The target is a DUF4258 domain-containing protein from Bacteria, and the sequence shown may be one domain of it: MKSEKINLSAHAKRVIFERNIKHKWIEDTINNPDKREPDSTDTSIEHRLKIIEEYGSRVLRVICKKNIEPTLVITTFFDRREKGKLK

The binder is a 92-residue minibinder, whose starting sequence is: QLSASSKKKIRLLVSLFEKYAKTKDEKYLKELKKIVETLSAKDFAAFILALRKLAEKTGDEDEYDEMESIFESSFPKYIYKHDEVFDKELLQ

Computed backbone of the complex, before any changes:
């Protein structure tokens, strides 16, 4: 199976750089999330969450636009509110 | 440069954000999202910069991270719609 490329919004590019988020973590979260949530204001937007075991088991939240190729990452950050809550 | 009307709106937004952060009462977040949808990219960026300044004054990394988490998770529709303009305004 061939992974599709991920597009990054201008905002996502900035925050990925500023927050030192590895592209591997974003790809893993997009392709194999531990949890998916619809965005409360836009049904075309989805939140994908993954526990990043190699980085202290912090939860990465990747917010992306659905049904667009390549998948567009709107933003991403480590979500401390999810610490210990992800199932 | 922000108009008097924009400055007043931004103060309201910051107040609502702080109330949500303190209480976790969703009514404040719902009101925030509603108002944000009406903002110009310049006003939205100014709102976020105001939040960042307030969080930086605390010197508390956990409070800054929580503010950023709320911001980043709450307005993705706006961020997507206004991406390059909004991001450019944040570079101030």

In the starting design, the binder's fourth helix does most of the work. Near its beginning, D62 forms a salt bridge with the target's R80, and D65 packs against that same arginine. One stretch further on, E68 and E72 both form salt bridges with the target's R19, and E72 also hydrogen-bonds to the target's H11 and T75. S69 and S73 lie against the target's F77, with S73 hydrogen-bonding to the target's R81. The middle of the helix is greasier: P76 rests on the target's I45 and I63, I79 on H11 and I74, and Y80 on K65, L72 and I74. Towards the end, D83 lies against the target's S9 and A10 and hydrogen-bonds to the backbone of A10 and H11, F86 touches H11, D87 forms a salt bridge with R14, and L91 rests on R14. Away from this helix, the binder's K33, in helix 2, hydrogen-bonds to the target's S40 and packs on T41, while R52, in helix 3, sits near the target's R19, a residue of like charge. The target's face is therefore rich in arginine, with a greasy patch among its strands.

All the structures and binding outcomes described here are computed; none has been measured.

The first design carries the mutation I79→V. It is a poorer predicted binder than the starting design, which stays the best so far. I79 lies against the target's H11 and I74, and V79 touches the same two residues. Valine is slightly smaller than isoleucine, so it probably fills the greasy contact less well. A few contacts shift elsewhere, around the target's R80 and R81, and their part in the result is unclear.

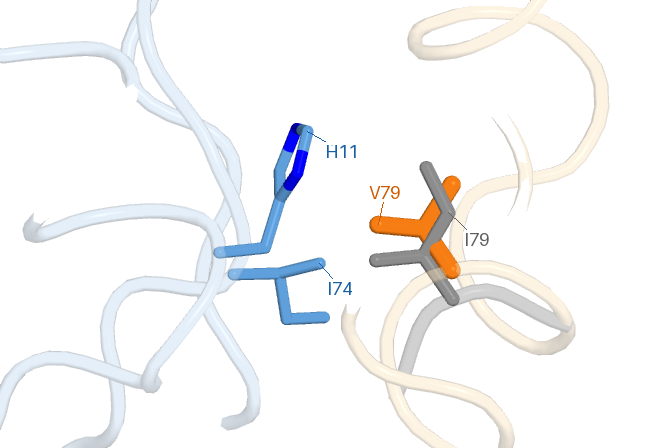
The I79→V mutation beside the target's H11 and I74, with the old side chain in gray, the new one in orange and the target's residues in blue. Throughout, dashed lines are the polar contacts of just the one model drawn; some don't hold up in repeat predictions, and the text doesn't count them.

The next design changes the same residue, this time by I79→T. The computed result is strongly unfavorable, and the starting design is kept. T79 still reaches the target's H11 and I74, so the list of neighbors doesn't reveal the problem. Threonine is about the size of valine but carries a hydroxyl group, and the likely reason for the larger loss is that a polar group suits this greasy spot badly.

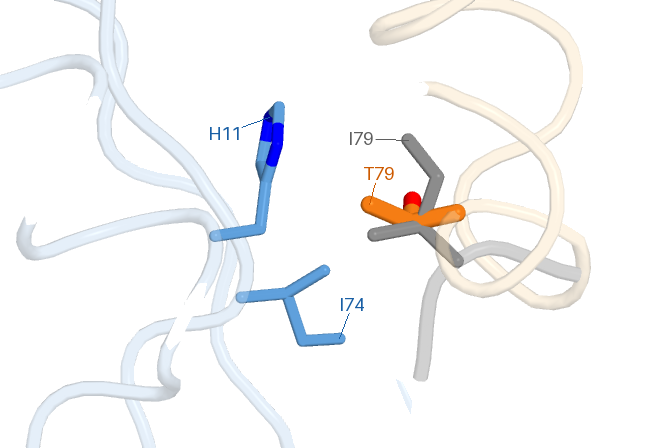
The I79→T mutation beside the target's H11 and I74.

The mutation K33→H moves attention to helix 2. This design is predicted to bind better than the starting design and becomes the best design so far, so H33 is carried forward. The contacts don't explain the gain. K33 hydrogen-bonds to the target's S40 and packs on T41; H33 keeps the packing and gives up the hydrogen bond. R52 also no longer sits close to the target's R19, but the same change appears in both I79 designs, which score worse, so it can't account for the improvement by itself.

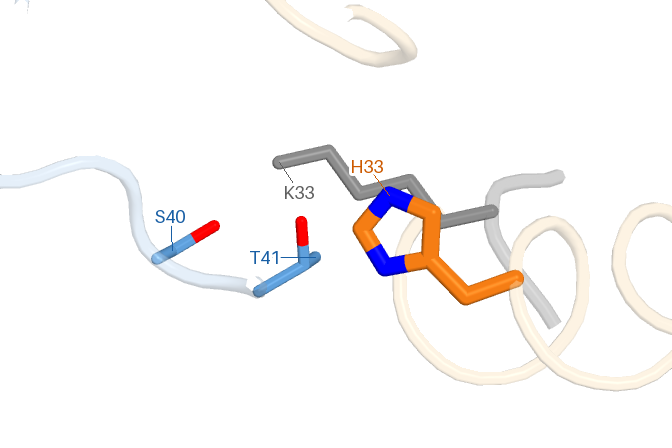
The K33→H mutation beside the target's S40 and T41.

In the next design, E68→V is computed to be unfavorable, and the best design so far is unchanged. E68 forms a salt bridge with the target's R19, whereas V68 makes only marginal contact with it. An uncharged side chain can't pair with an arginine, and the lost charge pairing is the probable cause. E72 gains some packing on R19, which evidently doesn't make up the difference.

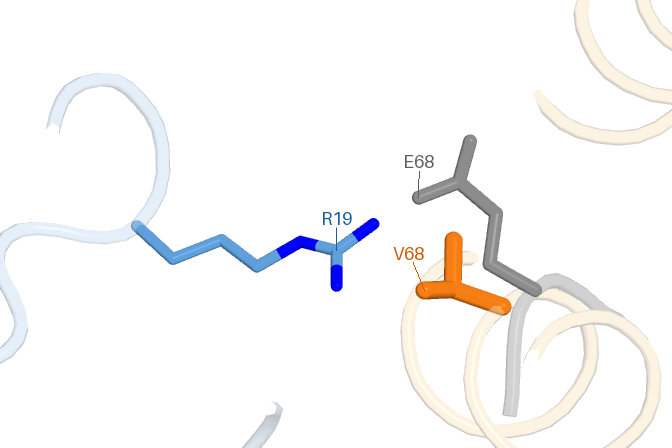
The E68→V mutation beside the target's R19.

D83→N is a small change in shape but removes a negative charge. The outcome is a large predicted loss, and the mutation is dropped. D83 packs on the target's S9 and A10 and hydrogen-bonds to the backbone of A10 and H11. N83 keeps only the bond to the backbone of H11. Asparagine is nearly the same size as aspartate, so the missing charge and the missing contacts are the likeliest reasons for the loss.

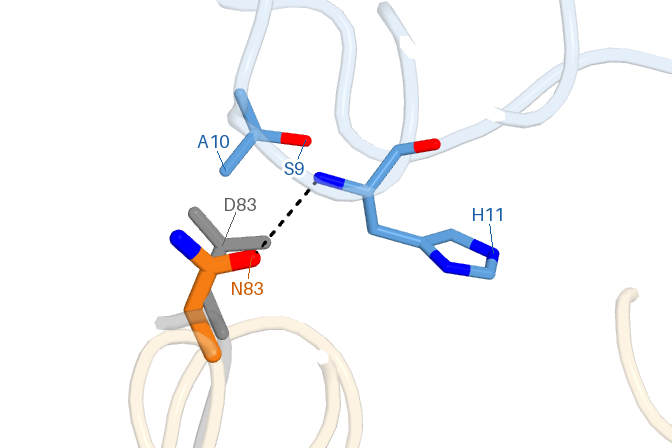
The D83→N mutation beside the target's S9, A10 and H11.

With D62→A, the prediction hardly moves, and the best design so far stays in place. D62 forms a salt bridge with the target's R80, which A62 scarcely reaches. Losing a charge pair at no visible cost suggests that this one adds little to predicted binding, unlike the pairing between E68 and R19.

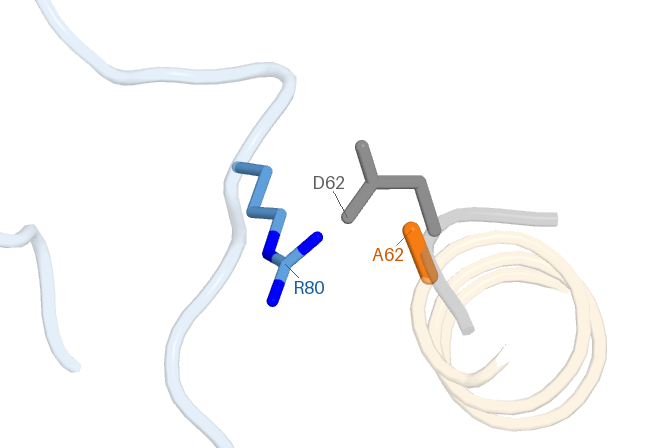
The D62→A mutation beside the target's R80.

S69→R puts a long, positively charged side chain in place of a small one. It makes a poorer predicted binder, and S69 is retained. S69 packs on the target's F77. R69 does so too, and adds contacts with the target's D79 and R81, so it touches more of the surface. However, it also brings a positive charge close to R81, and the hydrogen bond between S73 and R81 disappears. Repulsion between like charges is a reasonable explanation, though the lost hydrogen bond may contribute.

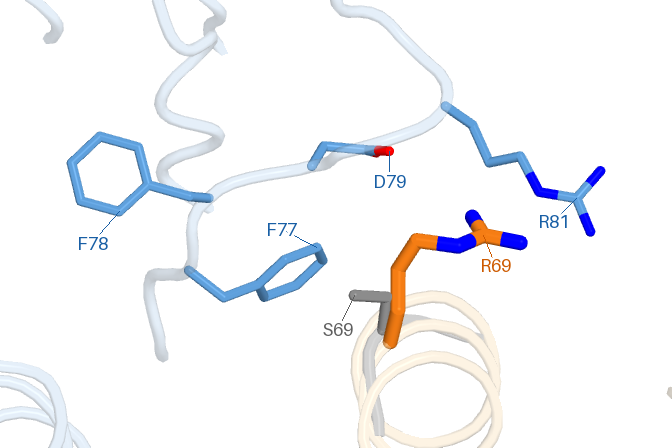
The S69→R mutation beside the target's F77, F78, D79 and R81.

D83→S returns to the end of the helix with a shorter, uncharged side chain. This, too, is a predicted loss, so D83 remains. S83 hydrogen-bonds to the backbone of the target's A10 but loses the bond to H11 and the packing on S9 and A10. The salt bridge between D87 and the target's R14 is also missing, as are contacts of F86 and L90. Serine's smaller size and lack of charge probably both count against it.

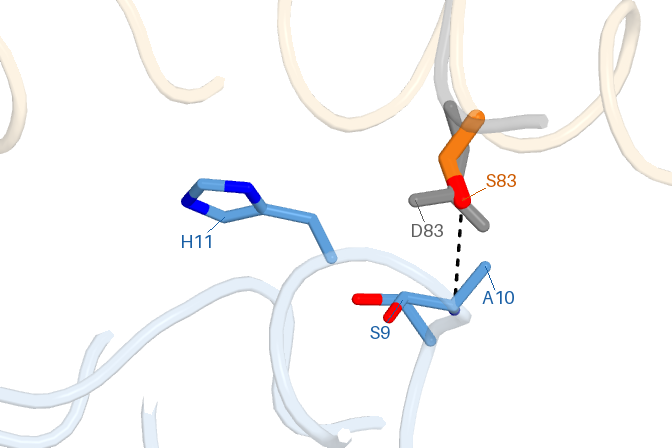
The D83→S mutation beside the target's S9, A10 and H11.

D83→T is predicted to bind far worse than the best design so far, and it isn't carried forward. T83 makes no hydrogen bond to the target and only brushes S9. Around it, D87 loses its salt bridge with the target's R14, and H33 loses its packing on T41. Threonine has a hydroxyl group but no negative charge, and here it replaces none of what D83 provides.

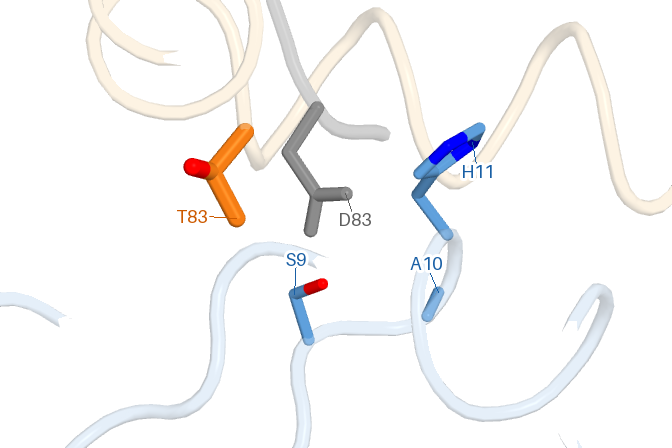
The D83→T mutation beside the target's S9, A10 and H11.

E84→G, at the neighboring position, leaves predicted binding about level, and the best design so far stands. Both E84 and G84 make only slight contact with the target's A10. With so little touching the target here, removing the side chain probably has little to disturb. D87 gains a hydrogen bond to the backbone of H11, while L90 loses its packing on R14.

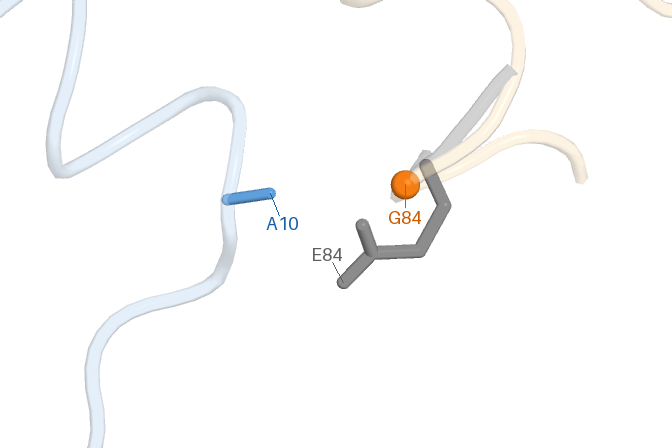
The E84→G mutation beside the target's A10.

D62→Q keeps a polar side chain but removes the charge. The predicted result is again essentially unchanged, and D62 stays. The salt bridge with the target's R80 is gone, and Q62 hardly touches that arginine. Together with alanine's similar result, this suggests that position 62 tolerates losing its charge.

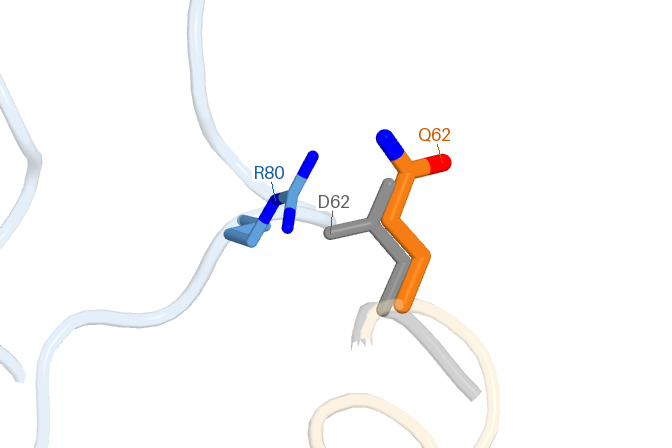
The D62→Q mutation beside the target's R80.

E66→K reverses a charge on a residue with no steady contact with the target. It is computed to be unfavorable and is set aside. K66 comes only marginally near the target's R80, while the backbone of S69 gains a hydrogen bond to R81. The probable drawback is a positive charge added beside a surface that already has several, an effect that can be felt without close contact.

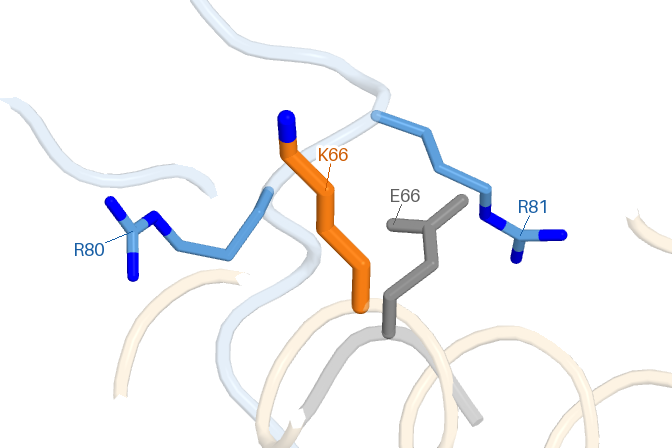
The E66→K mutation beside the target's R80 and R81.

D65→Q makes no clear difference to the prediction, so the best design so far is kept as it is. In this comparison D65 forms a salt bridge with the target's R80, and Q65 replaces it with a hydrogen bond. Glutamine is polar enough to keep a link to the arginine, which may be why nothing is lost.

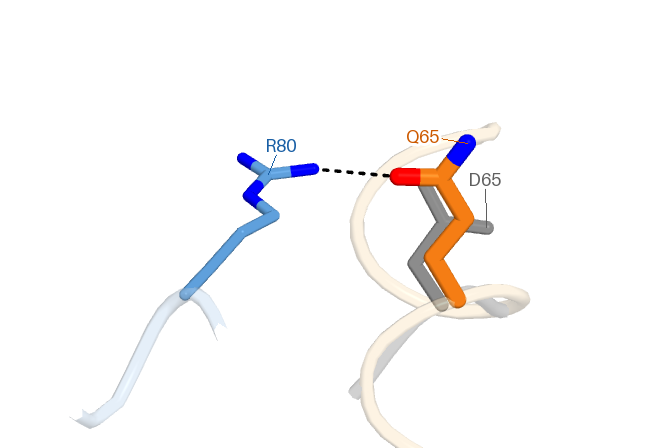
The D65→Q mutation beside the target's R80.

D87→E lengthens an acidic side chain while keeping its charge. This design is a better predicted binder and becomes the best design so far, now carrying both H33 and E87. D87 packs on the target's H11 and R14, hydrogen-bonds to H11 and forms a salt bridge with R14. E87 keeps all of this and also packs on A10. The extra length probably allows that added contact. L90 and L91 lose their packing on R14, but the net prediction is still a gain.

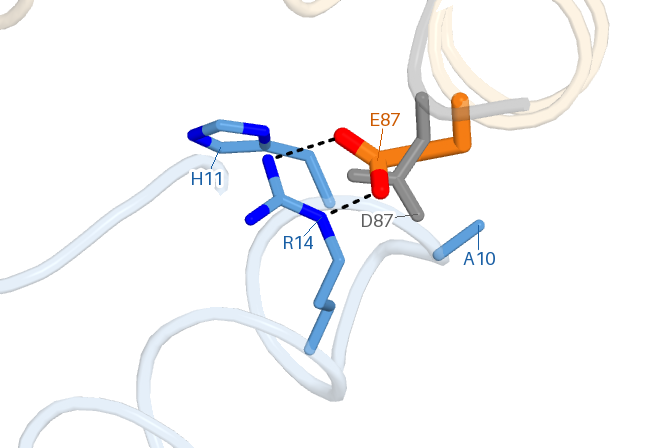
The D87→E mutation beside the target's A10, H11 and R14.

D83→N is now tried again, alongside H33 and E87. It remains a predicted loss, and D83 is kept. As before, N83 hydrogen-bonds to the backbone of the target's H11 but loses the bond to A10 and the packing on S9 and A10. The new glutamate nearby doesn't remove the need for an aspartate at position 83.

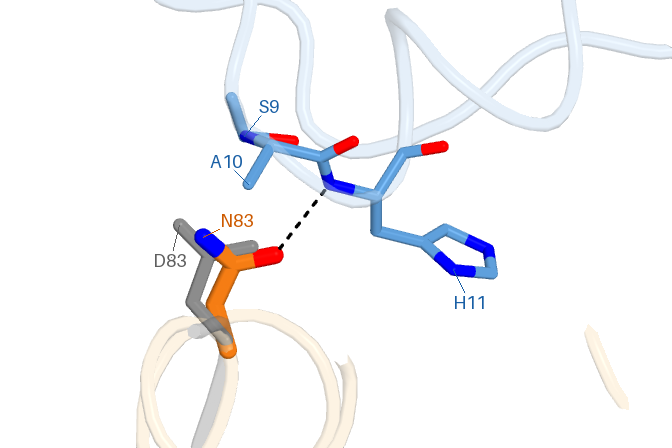
The D83→N mutation, made in the design with H33 and E87, beside the target's S9, A10 and H11.

D83→S also gets a second test in this setting. It is predicted to bind worse, and the best design so far holds. This version is instructive, because S83 hydrogen-bonds to the backbone of both A10 and H11, just as D83 does. What it lacks is the packing on S9 and A10, along with the negative charge. Hydrogen bonds alone therefore don't seem to account for aspartate's advantage.

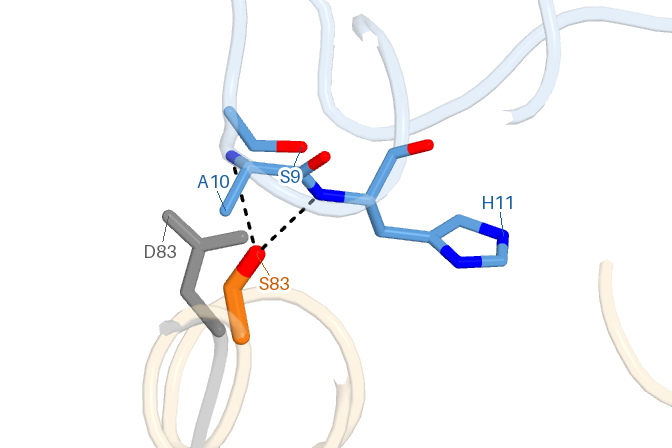
The D83→S mutation, made in the design with H33 and E87, beside the target's S9, A10 and H11.

In helix 3, R52→Y swaps a positive charge for an aromatic ring. The computed outcome is roughly neutral, and R52 is left in place. R52 sits close to the target's R14, a residue of like charge, and Y52 makes only faint contact with R19. Removing the like charge might be expected to help, but position 52 is probably too loosely engaged for it to matter much.

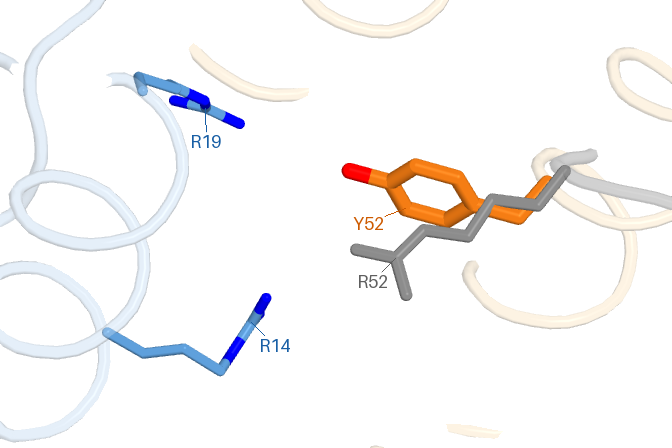
The R52→Y mutation beside the target's R14 and R19.

K24→E reverses a charge in a loop. Predicted binding stays about the same, and the mutation isn't adopted. Neither K24 nor E24 has a steady contact with the target, which is the simplest reason for the flat result.

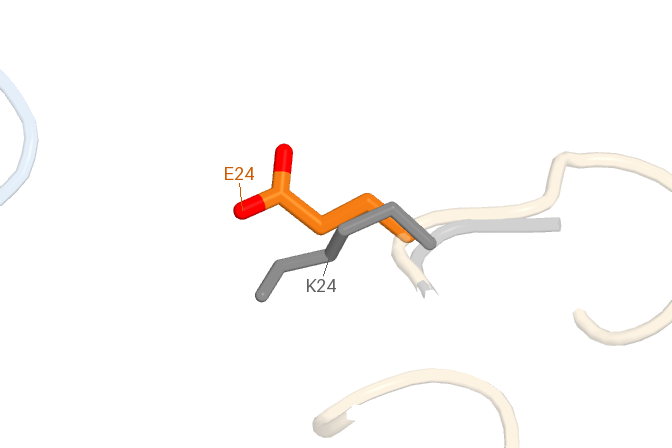
The K24→E mutation, with no target residue close enough to be drawn.

K77→I replaces a charged side chain with a greasy one. The prediction shows no real change, and K77 remains. K77 packs on the target's D42; I77 does the same and adds I45, while L29 gains packing on T41. The extra greasy contact may be offset by losing a positive charge beside the acidic D42.

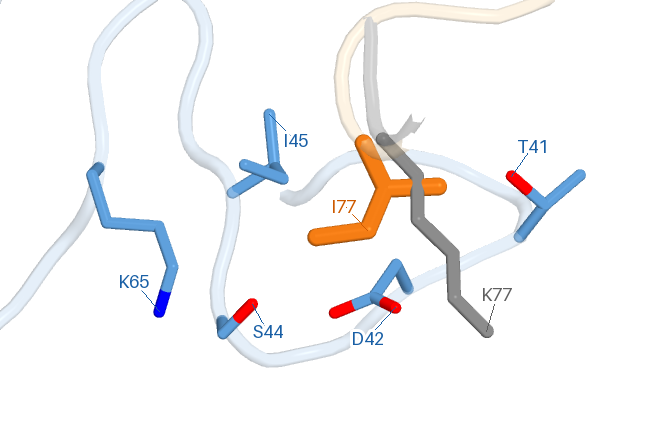
The K77→I mutation beside the target's T41, D42, S44, I45 and K65.

The overall best design is therefore the starting sequence with K33→H and D87→E, and it is predicted to bind far better than the start: QLSASSKKKIRLLVSLFEKYAKTKDEKYLKELHKIVETLSAKDFAAFILALRKLAEKTGDEDEYDEMESIFESSFPKYIYKHDEVFEKELLQ

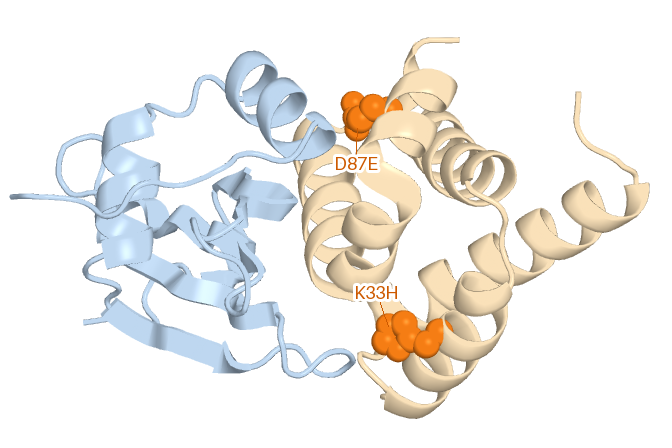
The whole final complex, with the target in pale blue, the binder in pale orange and the side chains that differ from the start shown as orange spheres.

What this target wants, as far as the predictions show, is a helix with acidic side chains at chosen places and a greasy stretch between them. Position 83 is the most demanding one tested: asparagine, serine and threonine all lower predicted binding, so the predictions favor aspartate, with its charge and its packing on the target's S9 and A10. At position 87 they favor glutamate over aspartate, reaching the target's H11, R14 and A10. At position 68 a glutamate facing R19 is preferred to valine. Position 79 calls for a greasy side chain as large as isoleucine, since valine is worse and threonine much worse. P76, Y80 and E72 also make substantial contacts in the final model, but they were never varied, so their importance is only inferred.

Not every charge pair matters equally. Near the target's R80, positions 62 and 65 accept uncharged replacements with little predicted change, and positions 24, 52, 77 and 84 are similarly tolerant of the single substitutions tried there. What the predictions advise against is extra positive charge near the target's R80 and R81, as lysine at 66 and arginine at 69 both suggest. Histidine at position 33 is favored over lysine, but the contacts give no clear reason, so it is better treated as an observation about this design than as a general rule.